Designing an antibody against maleylpyruvate isomerase

The target was maleylpyruvate isomerase from Actinomycetes, or possibly one domain of that enzyme. Its sequence was: MSQPTRAALEWVRDDYEDLVRDADPRHLEAPSHGTRWTNRELLFHMWFGQRIARVMVPVMGGFSRLPAAVSHRYATALTWATAPYEWVNYAGSVAGARFAGLERARRWMARDTDWLLRWGEGASDADLGRGMSVPAGWDPYFQPWMSRAELLTWAPEHYRHHRRQLTLDRP

The binder was an antibody Fv, with heavy-chain and light-chain variable domains. It began as: VH: EVQLVQSGAEVKKPGASVKVSCKASGFTNPNGKYHWVRQRPGQGLEWIGWIRGGDDSTMFDPKFQGKARITVDASISTAYLELSRLRSDDTAVYYCSRKTLLYWGQGTLVTVSS VL: AVVMTQTPLSLPVTLGQPASISCKSSQSQLSEVGEYSLNWFQQRPGQSPKRLIYLLDKLSSGVPDRFSGSGSGTDFTLKISRVEAEDLGVYYCWQDLSKRVTFGQGTKLEIK

The site on the target combined two stretches. One, mostly helical, ran from Ala7 to His27 and included Trp11, Asp18, Arg21 and Asp22. The other passed from a helix bearing Arg160, Arg163 and Arg164 into a loop running from Leu166 to Pro171. Residues are numbered sequentially along each chain, without a standard antibody scheme.

All structures and binding effects described here were model predictions and should not be taken as experimental findings. The starting design had no reliable pose on the target. It served as the first running best, and each step altered the running best of the moment.

Step 1 combined heavy-chain Lys99Gln with light-chain Glu32Pro. Benchmarked against the running best, the variant ranked higher for predicted binding. A defined pose emerged, with Pro32 in CDR-L1 resting against target Ala7, Ala8 and Trp11, and Gln99 in CDR-H3 grazing Asp22, Asp24, His27 and Leu168. Proline's nonpolar ring plausibly suited that hydrophobic patch better than a carboxylate, although this step could not divide the credit. Both substitutions were carried forward.

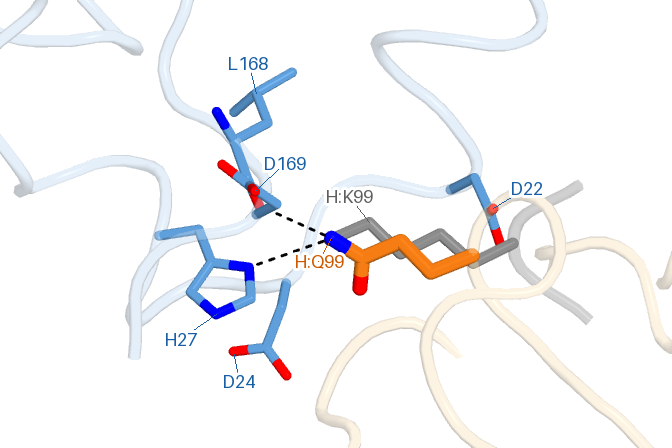
Heavy-chain Lys99Gln beside target Asp22, Asp24, His27, Leu168 and Asp169, with the old side chain in gray, the new one in orange and target residues in blue. Each close-up shows one of several predicted models, with close polar atoms joined by dashes; the discussion ignores those that don't recur across predictions.

Step 2 tried light-chain Pro32Ala, which was expected to weaken binding greatly. Proline had lain against target Ala7, Ala8 and Trp11, and with alanine the model could no longer place the antibody reliably. A small nonpolar group was evidently insufficient, perhaps because the ring both supplied surface and stiffened the loop. Proline stayed.

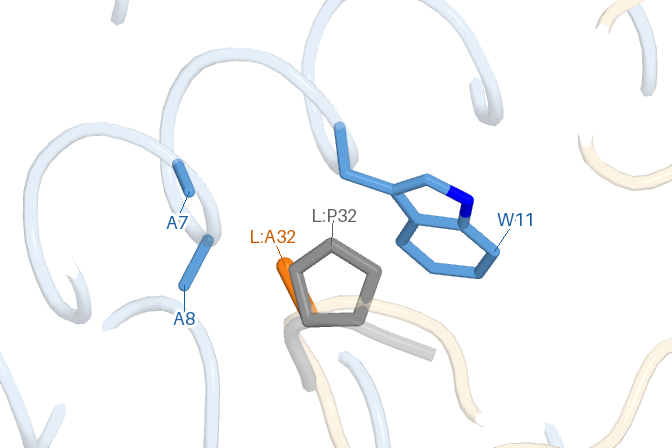
Light-chain Pro32Ala with target Ala7, Ala8 and Trp11.

Step 3 paired light-chain Gly34Ala and Lys58Asp, and the predicted binding outlook was strongly negative. Gly34 had skimmed target Arg160, while Lys58 in CDR-L2 had packed against Arg164 and hydrogen-bonded to its backbone. The variant had no dependable pose. Alanine might have strained the loop, or the short aspartate might have forfeited the packing. Neither was kept.

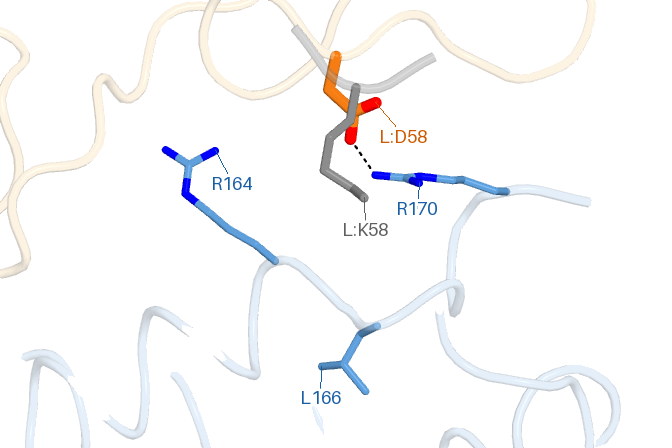
Light-chain Lys58Asp with target Arg164, Leu166 and Arg170.

Step 4 introduced light-chain Ser60His. In its presence, predicted binding appeared essentially unaffected. Serine had only brushed target Asp169, whereas histidine lay against Asp169 and Arg170. Heavy-chain Lys33 gained packing on target Asp22 and heavy-chain Gln99 a hydrogen bond to its backbone, but light-chain Lys58 lost its bond to Arg164. Gains and losses may have cancelled, and the running best stood.

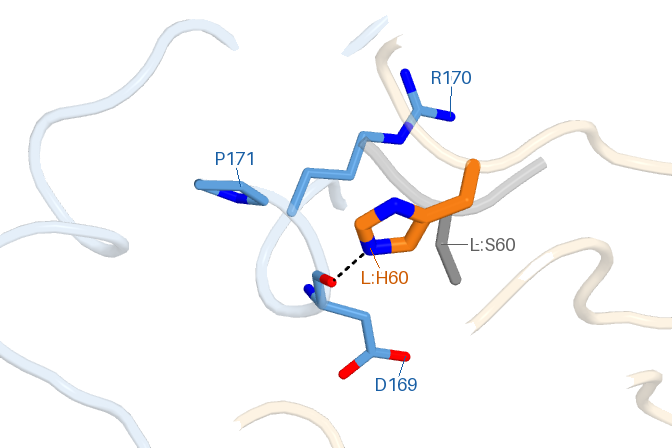
Light-chain Ser60His with target Asp169, Arg170 and Pro171.

Step 5 made light-chain Val33Phe. Per the model, binding moved sharply downward relative to the running best. Valine had nestled among target Ala8, Trp11 and Arg160, and phenylalanine left no credible pose. The aromatic ring was probably too large for the space between the helices, so valine remained.

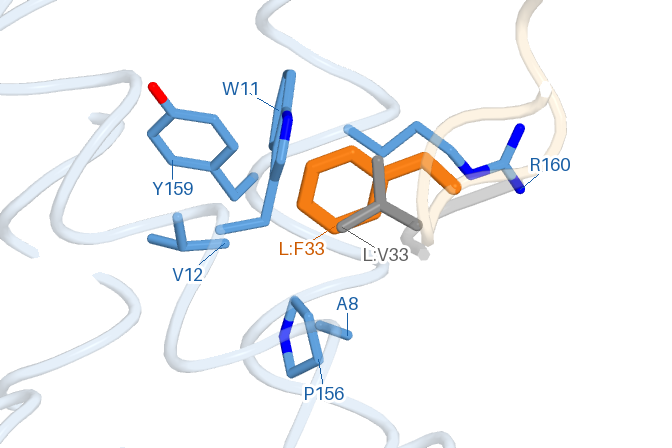
Light-chain Val33Phe with target Ala8, Trp11, Val12, Pro156, Tyr159 and Arg160.

Step 6 joined heavy-chain Gln99Lys to light-chain Pro32Asp. Set against the running best, the variant ranked far lower for predicted binding. Glutamine's faint contacts around target Asp22 and His27 and proline's packing at Trp11 gave way to an uncertain pose. Since replacing proline alone had done as much in step 2, the lysine could not be judged. Both were discarded.

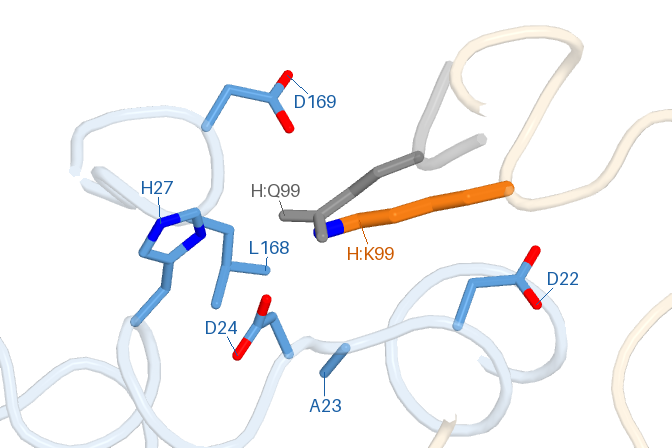
Heavy-chain Gln99Lys with target Asp22, Ala23, Asp24, His27, Leu168 and Asp169.

Step 7 tested light-chain Lys58Ile, which was expected to improve binding. Isoleucine gave up lysine's hydrogen bond to the backbone of target Arg164 but still packed against that residue. Arginine has a hydrocarbon stem, and isoleucine could plausibly cover it without bringing a second positive charge close. The aspartate of step 3 would have offered little such surface. This became the running best.

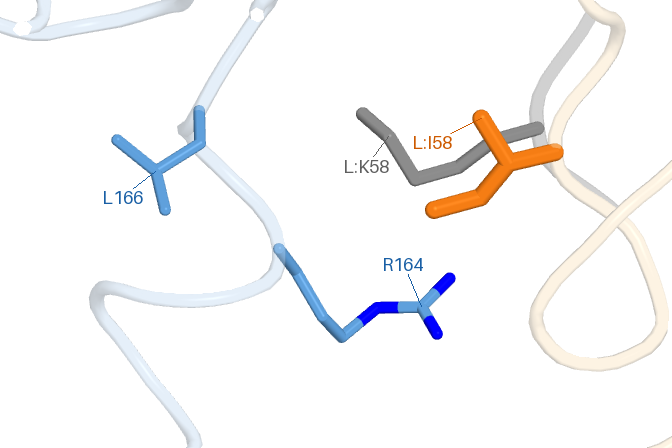
Light-chain Lys58Ile with target Arg164 and Leu166.

Step 8 brought together heavy-chain Gly32Tyr, heavy-chain Tyr103Lys and light-chain Glu35Asp. The computed outlook for binding was strongly negative. Gly32 had sat at the edge of target Arg21 and Asp22, Tyr103 had hydrogen-bonded to Asp24, and Glu35 had lain along Arg160 and Arg164, forming a salt bridge with the latter. No reliable pose survived. Added bulk, a lost aromatic ring or a shortened acid could each have been responsible, and all were dropped.

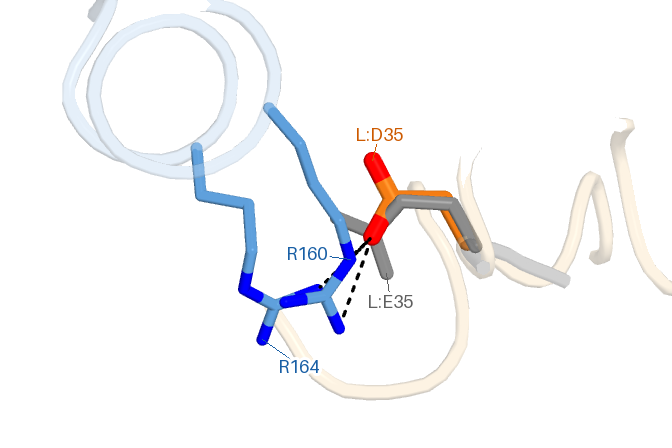
Light-chain Glu35Asp with target Arg160 and Arg164.

Step 9 combined heavy-chain Gly32Trp with light-chain Val33Leu and Leu55Tyr. With these present, modelled binding appeared greatly diminished. Gly32 had grazed target Arg21 and Asp22, Val33 had packed against Ala8, Trp11 and Arg160, and Leu55 had grazed Arg163 and Arg164. The pose again became uncertain. Every replacement was larger, which suggested crowding without identifying where. None was retained.

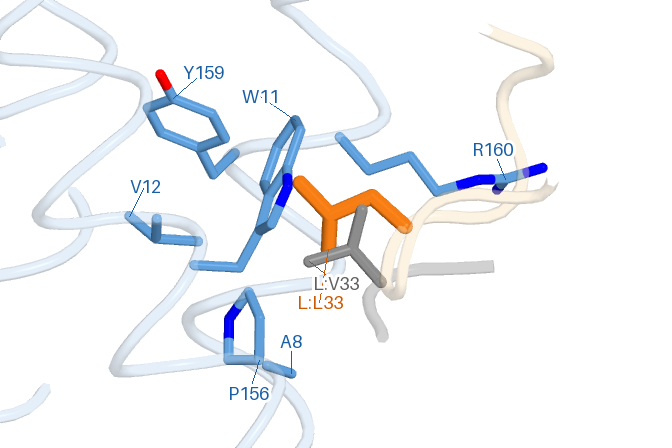
Light-chain Val33Leu with target Ala8, Trp11, Val12, Pro156, Tyr159 and Arg160.

Step 10 made heavy-chain Gly53Pro and Leu102Ile. According to the model, binding moved neither clearly up nor down. Isoleucine packed against target Asp169 as leucine had, while proline, which has no backbone NH, lost glycine's backbone hydrogen bond to Arg21. Heavy-chain Arg52 gained packing on Arg21, but light-chain Pro32 and Tyr54 lost theirs on Ala8 and Asp169, respectively. The running best was unchanged.

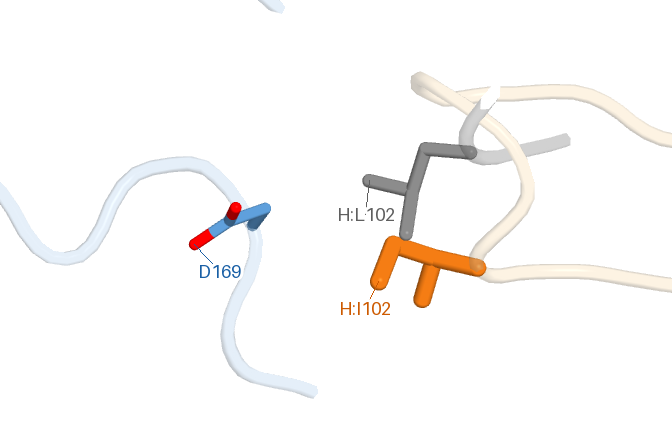
Heavy-chain Leu102Ile with target Asp169.

Step 11 tried light-chain Ser60Ile. Compared with the running best, it ranked about equally for predicted binding. Isoleucine turned serine's glancing contact with target Asp169 into packing. As with histidine, the position accepted a larger side chain without evident benefit, and the variant was set aside.

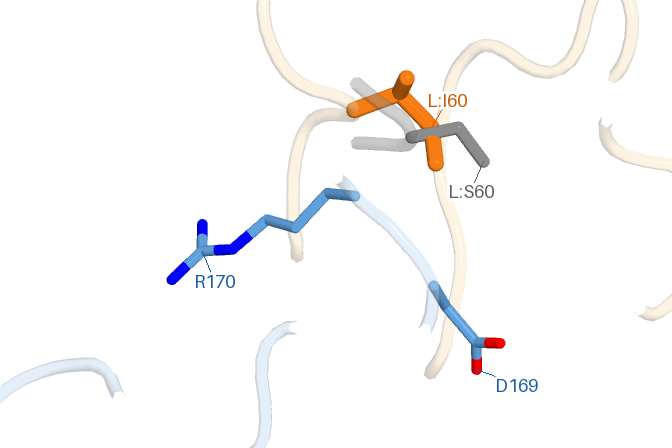
Light-chain Ser60Ile with target Asp169 and Arg170.

Step 12 tested light-chain Leu55Val, which was expected to weaken binding severely. Leucine had lightly touched target Arg163 and Arg164, but the shorter valine reached only Arg163, and light-chain Ile58 also lost its packing on Arg164. Leucine therefore seemed to support its neighbour's fit, a role its own slight contacts concealed. It was kept.

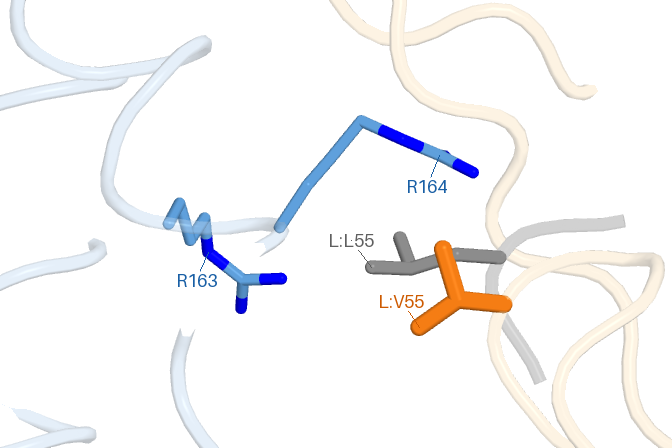
Light-chain Leu55Val with target Arg163 and Arg164.

Step 13 combined heavy-chain Gly32Ala and Asp55Thr with light-chain Ser60Ile, and the predicted binding outlook was positive. Ala32 packed against target Asp22, which glycine had only skimmed. Thr55 brushed Arg21, where aspartate had made no steady contact, and Ile60 lay against Asp169 and Arg170. Heavy-chain Arg52 gained packing on Arg21 and a salt bridge to Asp22, and light-chain Tyr54 hydrogen-bonded to the Leu166 backbone, while light-chain Pro32 lost its packing on Ala8.

Because Ser60Ile alone had been neutral, the gain probably depended on one or both heavy-chain substitutions. A methyl group may have fitted beside Asp22 where the rings of steps 8 and 9 could not. All three substitutions entered the running best.

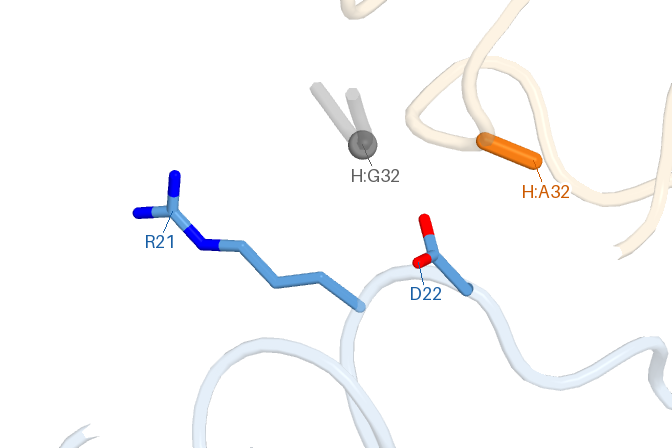
Heavy-chain Gly32Ala with target Arg21 and Asp22.

Step 14 paired light-chain Glu35Gln and Asp57Ser. In their presence, predicted binding appeared diminished. Both acids had formed salt bridges with target Arg164. Glutamine kept only the packing on Arg160, and serine had no steady contact. Losing charge complementarity was the likely cause, though each acid's share was unknown. Both acids stayed.

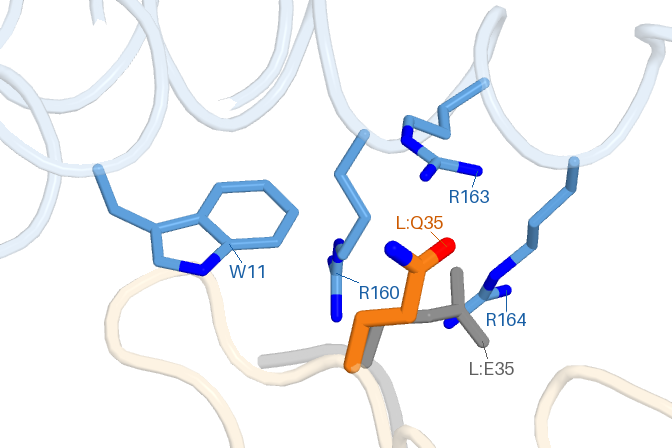
Light-chain Glu35Gln with target Trp11, Arg160, Arg163 and Arg164.

Step 15 made light-chain Gln29Val and Arg100Thr. Per the model, binding moved upward relative to the running best. Neither position touched the target steadily before or after, so the contacts did not explain the gain. Both substitutions were carried forward.

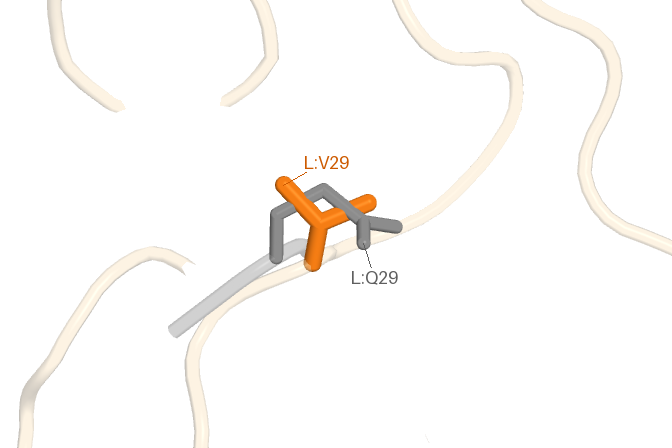
Light-chain Gln29Val, with no target residue close enough to be drawn.

That variant was the best design overall, with a confidently modelled interface and far better predicted binding than the start. It carried heavy-chain Gly32Ala, Asp55Thr and Lys99Gln, and light-chain Gln29Val, Glu32Pro, Lys58Ile, Ser60Ile and Arg100Thr. Its sequence was: VH: EVQLVQSGAEVKKPGASVKVSCKASGFTNPNAKYHWVRQRPGQGLEWIGWIRGGTDSTMFDPKFQGKARITVDASISTAYLELSRLRSDDTAVYYCSRQTLLYWGQGTLVTVSS VL: AVVMTQTPLSLPVTLGQPASISCKSSQSVLSPVGEYSLNWFQQRPGQSPKRLIYLLDILISGVPDRFSGSGSGTDFTLKISRVEAEDLGVYYCWQDLSKTVTFGQGTKLEIK

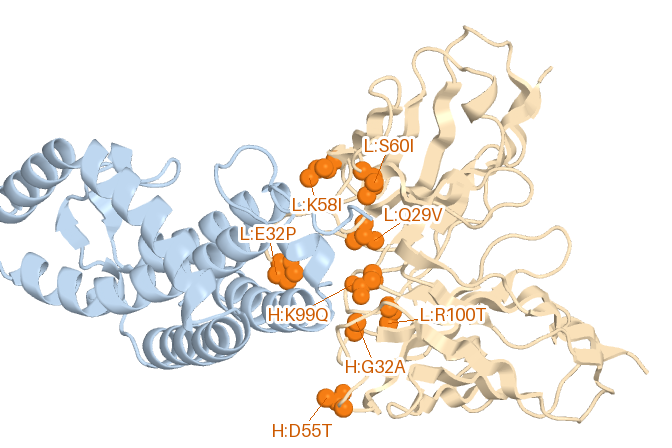
The whole final complex, with the target in pale blue, the binder in pale orange and side chains that differ from the start as orange spheres.

For this target, the predictions favored compact nonpolar residues against the patch around Trp11, specifically proline at light-chain 32 and valine at 33. Around target Arg160 and Arg164 they favored acids at light-chain 35 and 57 to pair with the charges, together with leucine at 55 and isoleucine at 58 for packing.

At target Asp18 and Asp22, the best model placed basic partners, namely heavy-chain Lys33 and Arg52, with light-chain Lys99 also reaching Asp18. These were never varied, so their importance was inferred from contacts alone. Beside them, heavy-chain Ala32 packed on Asp22, and heavy-chain Asn29 hydrogen-bonded to the nearby target backbone. Heavy-chain Tyr103 met target His27 and Pro171, while heavy-chain Leu102 and light-chain Tyr54, Ile60 and Ser61 held the loop from Leu166 to Arg170. Light-chain 60 tolerated several side chains.

The predictions argued against replacing light-chain Pro32, enlarging light-chain Val33, shortening light-chain Leu55 or neutralizing both acids facing target Arg164. Large rings at heavy-chain 32 were also suspect, although they were only tried alongside other substitutions.